# Side-chain replacements in a minibinder for a bacterial Rieske protein

The target was a bacterial Rieske 2Fe-2S domain-containing protein.

Target sequence: MKASSDYSPGTSRPAGEYPVGQASDFSERQARVFVINGIEIGVYRRGSRFYAYRNTCPHQGGPVCEGMVLGKVEPNVEGDRTITGERFSEDLLHIVCPWHGYEYDLTTGRCVTDSRMRLRTHDVVQRGEELYVRA

Starting binder: DREMLRLIRRRIRKYLDNTDPEKHPENAQEVFLKLMKEVGVTDRQLIERYYRLFNRFFNEELERRRQ

Predicted complex (target, then binder):
Amino acid sequence: MKASSDYSPGTSRPAGEYPVGQASDFSERQARVFVINGIEIGVYRRGSRFYAYRNTCPHQGGPVCEGMVLGKVEPNVEGDRTITGERFSEDLLHIVCPWHGYEYDLTTGRCVTDSRMRLRTHDVVQRGEELYVRA
Amino acid sequence: DREMLRLIRRRIRKYLDNTDPEKHPENAQEVFLKLMKEVGVTDRQLIERYYRLFNRFFNEELERRRQ
């Protein structure tokens, strides 16, 4: 159990909200993974919004939230509309499973190559600087 | 860089030759990061670019082996 700086007493487990720290604890391209009711849940920050996903890749169970976050690959279109290679989006980010590299849209959890696969989503609630995950 | 691409493909083939694809293949990210350490690549932006290429080649090789 961590010291008091990461612990928020008074959160009701039957109400389904579990503290995961403060908004300032999160960086843009790396999840923080928490164990909530025996389930690993990764929490991502994207600007002023937060997204939480179960740390289980629907492909074969890999720890998806421990993977890198990369920009979406887009065609590099010149002004004459020719394509001269690829570029990486700064706005559209993908979570990349560390086992087999399956990619999921960071804000929706949907697999970019297989519409049948989606990360299991959990709500994030923010009250002031404090963050909670509904599980 | 053509030399980096050759190293990536060789490492992928070596890893998959020694791994049962019907089981949980080892963490491909870990394999990639070990390669970056071995070749001395430390720049974060370059690592992220090579990682995307690594995953592309990794999936291509997996698909080839299933056919």
């Amino acid at each position: 159990m961590k010291a008091s700086s990461d612990y928020s007493p008074g959160t009701s487990r039957p109400a389904g909200e579990y503290p995961v720290g403060q908004a300032s604890d999160f960086s843009e391209r790396q999840a923080r993974v928490f164990v909530i009711n025996g389930i690993e849940i990764g929490v991502y920050r994207r600007g002023s919004r937060f997204y939480a996903y179960r740390n289980t890749c629907p492909h074969q169970g890999g720890p998806v939230c421990e993977g890198m976050v990369l920009g979406k690959v887009e065609p590099n279109v010149e002004g004459d509309r020719t394509i001269t290679g690829e570029r990486f989006s700064e706005d559209l980010l993908h979570i990349v499973c560390p086992w087999h590299g399956y990619e999921y849209d960071l804000t929706t959890g949907r697999c970019v190559t297989d519409s049948r696969m989606r990360l299991r989503t959990h709500d994030v609630v923010q009250r002031g600087e404090e963050l909670y995950v509904r599980a | 860089d053509r030399e980096m691409l050759r190293l990536i493909r060789r490492r992928i083939r070596k890893y998959l030759d020694n791994t049962d694809p019907e089981k949980h293949p080892e963490n491909a990210q870990e394999v990639f990061l070990k390669l970056m350490k071995e070749v001395g690549v430390t720049d974060r932006q370059l690592i992220e670019r090579y990682y995307r290429l690594f995953n592309r080649f990794f999936n291509e090789e997996l698909e080839r082996r299933r056919q």

All structures and binding effects described here were computed, and none was measured.

## Helices 2 and 3

The first candidate was Ala28Phe + Glu48Trp. Binder Ala28, in helix 2, made backbone hydrogen bonds with target Pro98 and Trp99, while Glu48, in helix 3, formed a salt bridge with target Arg29 and rested on Leu70. Predicted affinity was far lower, and no reliable binding mode emerged. Added bulk or the missing charge could have been responsible.

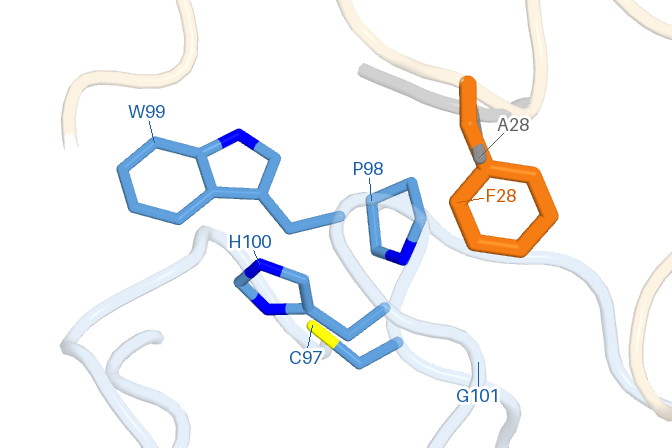
Ala28Phe near target Pro98, Trp99 and His100, with the old side chain gray, the new one orange and target residues blue. These views use one predicted model apiece and draw its polar contacts as dashes; a bond that most other predictions lack is treated as absent in the text.

Arg52Lys + Arg56Glu altered helix 3. Arg56 had no stable contact, whereas Arg52 lay against target Leu70, Val73 and Phe88, hydrogen-bonded to the Gly71 backbone and paired with Glu103. The predicted effect was strongly negative, leaving the complex uncertain. Lysine keeps the charge but may not replace arginine's flat, hydrogen-bonding guanidinium group.

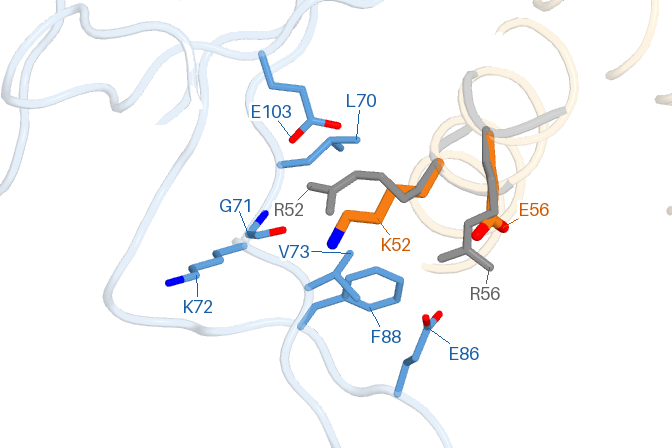
Arg52Lys + Arg56Glu overlaid on the earlier design's pose, near target Gly71, Glu86 and Glu103.

Pro25Leu + Arg52Val replaced the same arginine and a loop proline that lacked a steady partner. This candidate was predicted to bind much worse and had no dependable placement. Short, neutral valine presumably could not reach Gly71 or pair with Glu103.

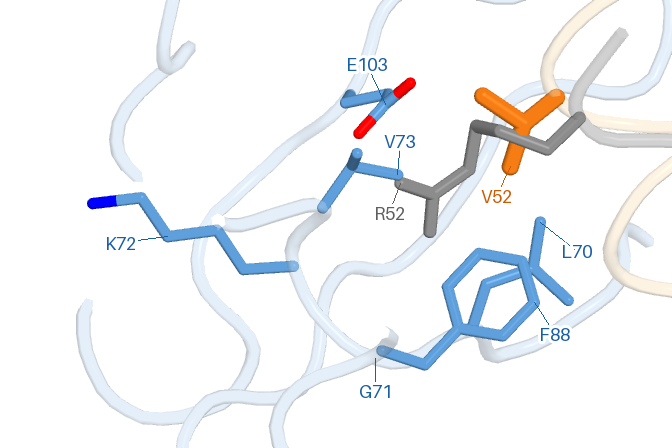
Arg52Val near target Leu70, Gly71, Phe88 and Glu103.

Phe32Tyr + Glu48Leu changed a helix 2 residue without lasting target contact and the partner of target Arg29. The modelled interface deteriorated sharply, and its geometry was unresolved. Leucine cannot form a salt bridge, although Tyr32 may also have disturbed the binder.

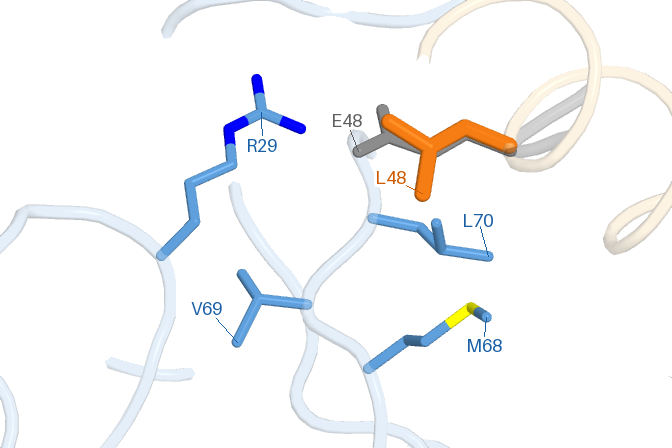
Glu48Leu overlaid on the earlier design's pose, near target Arg29 and Leu70.

## Around target Trp99 and His100

Pro25Tyr + Phe58Trp involved the loop proline and helix 3 residue Phe58, which leaned on target His100. The pair was expected to reduce affinity greatly. Tyr25 met Trp99 and His100, hydrogen-bonding to the latter through backbone, and binder Glu26 settled on Trp99, which Trp58 only grazed. Binder His24 and Asn27 left Trp99, and Ala28 lost its bond to Pro98, suggesting that the new rings displaced the loop.

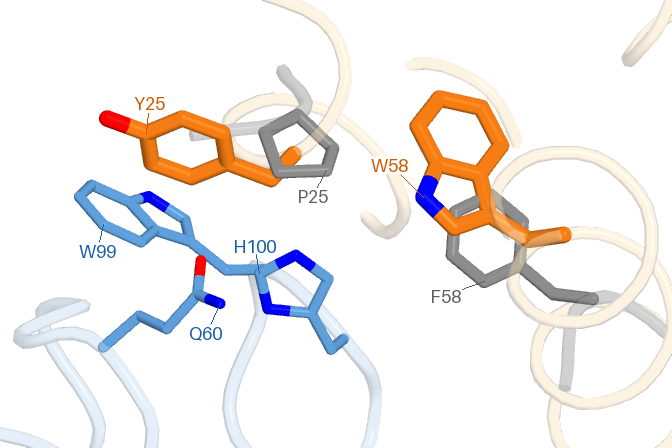
Pro25Tyr + Phe58Trp near target Gln60, Trp99 and His100.

Lys23Leu + Phe58Pro exchanged a loop lysine with no regular partner and the ring beside target His100. Predicted affinity fell steeply, with no credible bound arrangement. Proline lacks a backbone amide hydrogen and may have distorted helix 3.

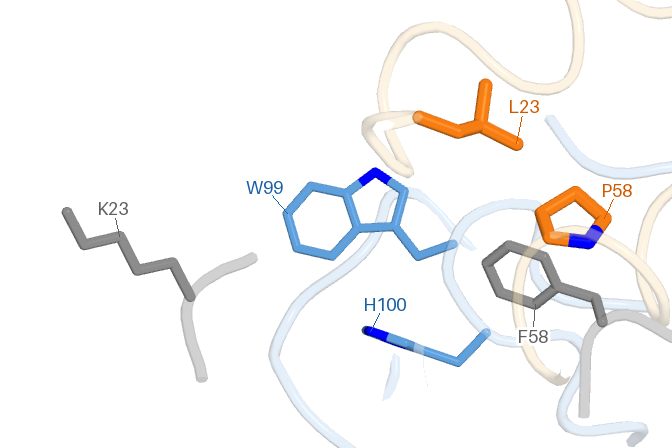
Lys23Leu + Phe58Pro with target Trp99 and His100.

In Glu26Tyr + Ala28Leu, the original loop glutamate only brushed target Trp99, and the alanine bonded to the Pro98 and Trp99 backbone. The modelled interface improved, and this candidate became the baseline. Tyr26 lay against Trp99 and His100, while Leu28 kept the backbone bonds and added packing on Trp99. Binder Pro25 took over from His24 on Trp99, and Phe58 left His100. Better coverage of the target's rings probably helped, though neither replacement was tested alone.

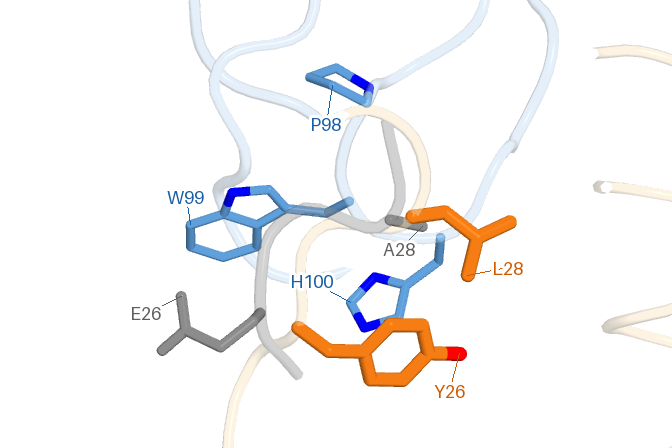
Glu26Tyr + Ala28Leu beside target Pro98, Trp99 and His100.

Leu28Glu + Arg49Phe replaced the new leucine on target Trp99 and a helix 3 arginine that touched target Phe88. The predicted effect was severely negative, and no trustworthy complex resulted. A carboxylate may have been poorly suited to the nonpolar contact, but Phe49 could also have contributed.

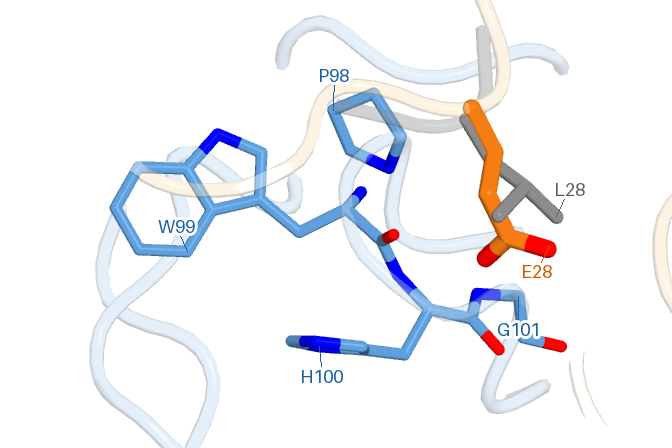
Leu28Glu near target Pro98, Trp99 and His100.

## Helix 3 and the target strands

Ile47Asn + Glu48Trp changed an isoleucine that skimmed target Met68 and the glutamate paired with target Arg29. Predicted affinity was much lower, without a well-defined binding mode. Losing the salt bridge was again a plausible cause, as was weakening the helix with asparagine.

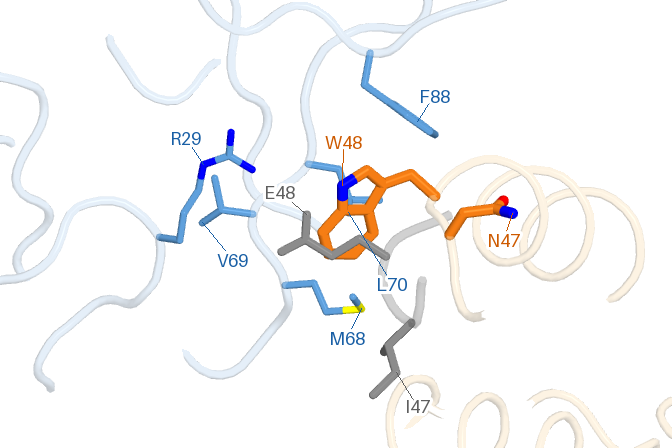
Ile47Asn + Glu48Trp near target Arg29, Met68 and Leu70.

Pro25His + Tyr51Ile replaced the proline now on target Trp99 and a tyrosine spanning target Met68, Leu70 and Val96. Predicted affinity was essentially unchanged, so the baseline stayed. His25 still met Trp99, while Ile51 retained only Met68, suggesting that the tyrosine's wider reach was dispensable.

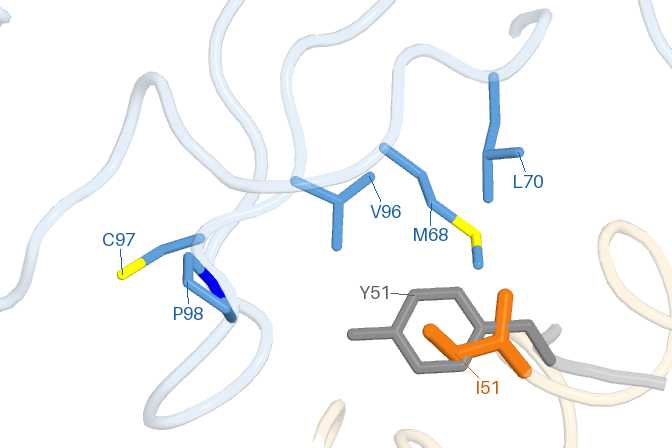
Tyr51Ile near target Met68, Leu70 and Val96.

Thr19Ser + Asn55Leu combined a loop position without steady contact and a helix 3 position that lightly touched target Val96. The pair was expected to enhance affinity and was carried into the baseline. Ser19 had no stable partner, Leu55 only grazed Val96 and Gly101, and binder Asn27 lost contact with Pro98. These contacts did not explain the gain, though leucine's greater helix propensity may have helped.

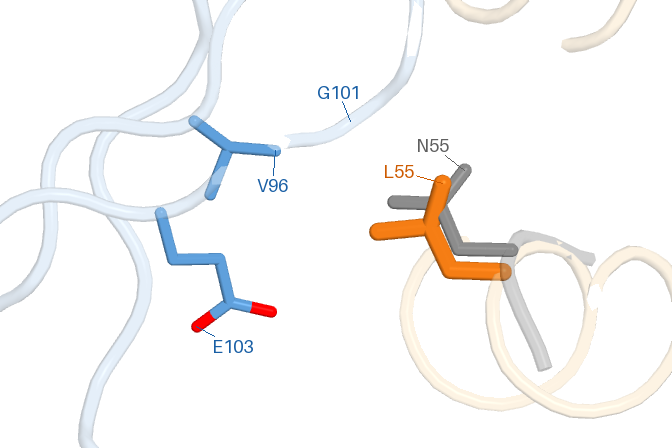
Asn55Leu near target Val96, Gly101 and Glu103.

## The binder loop and the salt bridge to target Arg29

Pro25Gln + Asn27Phe replaced loop residues that both rested on target Trp99. The predicted effect was about neutral, and the baseline was retained. Phe27 stayed on Trp99, Gln25 brushed His100, and binder His24 gained a backbone hydrogen bond to His100. The loop appeared to tolerate some rearrangement.

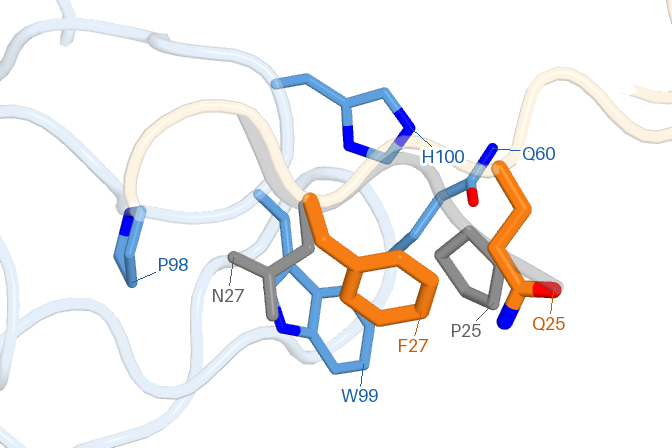
Pro25Gln + Asn27Phe near target Pro98, Trp99 and His100.

Asn27Leu + Glu48Leu altered the asparagine on target Trp99 and the glutamate contacting target Arg29 and Leu70. The candidate was predicted to bind worse. The leucines preserved packing on Trp99 and Leu70, binder Tyr26 gained a backbone bond to His100, and Tyr51 contacted Val96. The salt bridge was gone, however, which probably outweighed these additions.

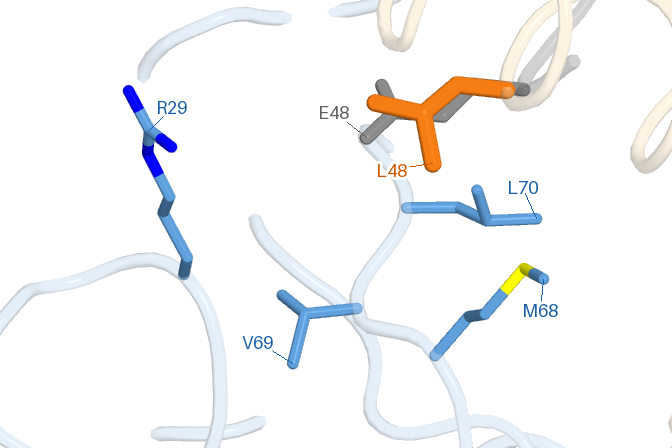
Glu48Leu beside target Arg29, Met68 and Leu70.

Glu48Ala + Asn59Asp shortened the same glutamate and charged a helix 3 position with no consistent partner. Predicted affinity was lower. Ala48 only skimmed target Leu70 and Phe88, and Asp59 remained unengaged. With large, medium and small replacements all accompanying losses, the glutamate's charge seemed the likeliest requirement.

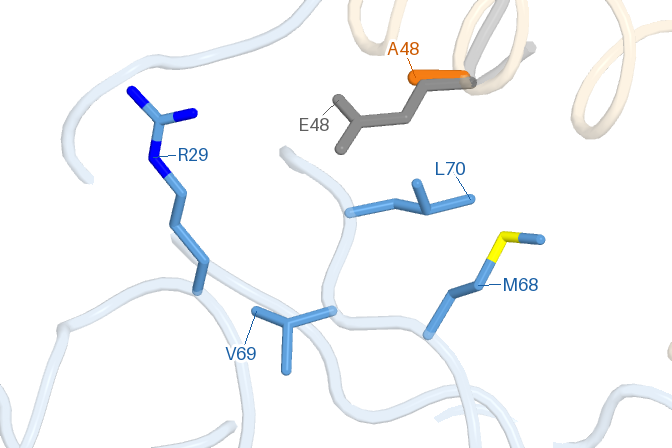
Glu48Ala near target Arg29 and Leu70.

## The start of helix 2

Gln29Arg + Arg44Ile came next. Binder Gln29 hydrogen-bonded to the backbone of target Glu66 and Met68, touched Gly67 and Pro98, and shared a backbone bond with Pro98. Arg44, in helix 3, lightly contacted target Arg29. The modelled interface deteriorated markedly. The new arginine kept only the Pro98 interactions, and Ile44 had no steady contact. Glutamine's amide probably fitted the target backbone in a way the longer, charged side chain could not.

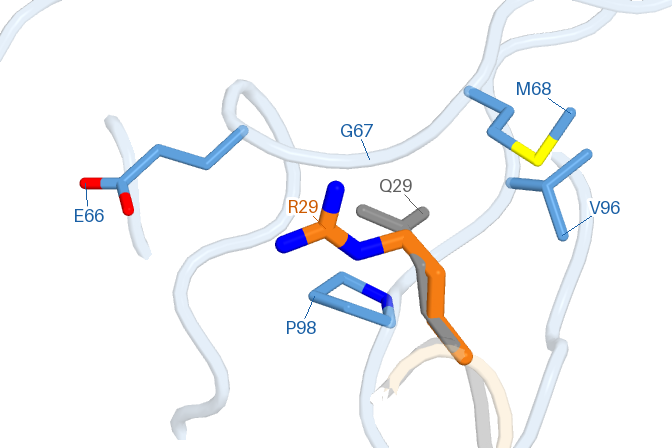
Gln29Arg near target Glu66, Gly67, Met68 and Pro98.

Pro25Lys + Leu28Phe changed the proline on target Trp99 and the leucine that by now lay against both Trp99 and His100. The predicted effect was negative. Lys25 remained on Trp99, while Phe28 kept the backbone bonds and extended its packing to Pro98 and Gly101. Binder His24, Tyr51 and Leu55 also gained contacts, so the contacts offered no explanation for the loss. Crowding by the ring or a more flexible loop was possible.

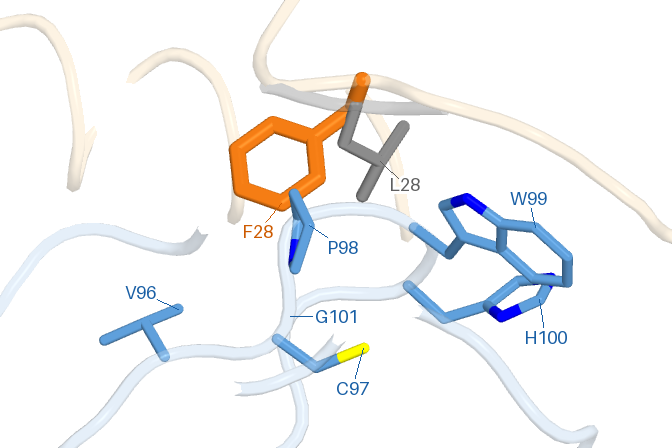
Pro25Lys + Leu28Phe, showing Leu28Phe near target Pro98, Trp99, His100 and Gly101.

Pro25Thr + Gln29Met replaced the proline on target Trp99 and the glutamine bonded to the Glu66 and Met68 backbone. These replacements were expected to reduce affinity. Thr25 had no stable contact. Met29 lay against Gly67, Met68 and Pro98 and kept the Pro98 backbone bond, but lost the side-chain hydrogen bonds. As with arginine, the missing amide was a likely cause.

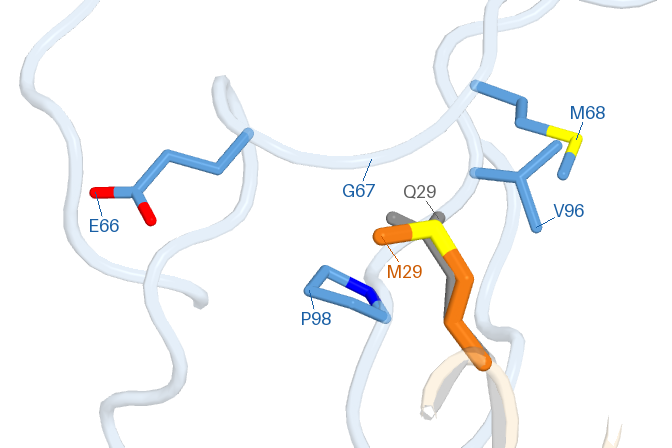
Gln29Met near target Glu66, Gly67, Met68 and Pro98.

## The resulting interface

The best design carried Thr19Ser + Glu26Tyr + Ala28Leu + Asn55Leu. It was predicted to bind far better than the starting binder, with a confidently modelled interface.

Final binder: DREMLRLIRRRIRKYLDNSDPEKHPYNLQEVFLKLMKEVGVTDRQLIERYYRLFLRFFNEELERRRQ

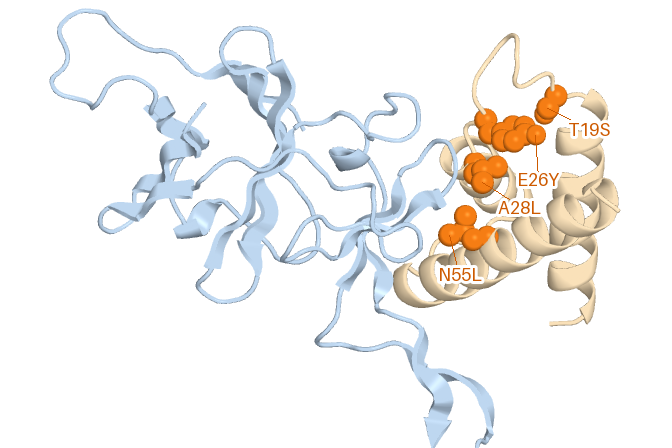
The final complex, with the target pale blue, the binder pale orange and side chains differing from the start as orange spheres.

The predictions favored nonpolar coverage of target Trp99 and His100, supplied by binder Pro25, Tyr26, Leu28 and the adjoining Asn27. Position 28 did best with a medium aliphatic side chain, and its backbone bonded to Pro98 and Trp99. Position 29 favored glutamine, whose amide reached the Glu66 and Met68 backbone.

Along helix 3, the models favored an acid at 48 for target Arg29 and arginine at 52 for Gly71, Glu103 and the surrounding nonpolar residues. Binder Arg49 rested on Phe88, Arg56 paired with Glu86 in the final model, and Tyr51 covered Met68 and Leu70. Leucine at 55 accompanied a gain, while positions 25, 27 and 51 tolerated some variation.

The predictions argued against replacing binder Gln29, Glu48 or Arg52, placing phenylalanine or glutamate at 28, or putting proline or tryptophan at 58. Because every candidate combined replacements, these preferences remained inferences, strongest where different replacements at one position pointed the same way.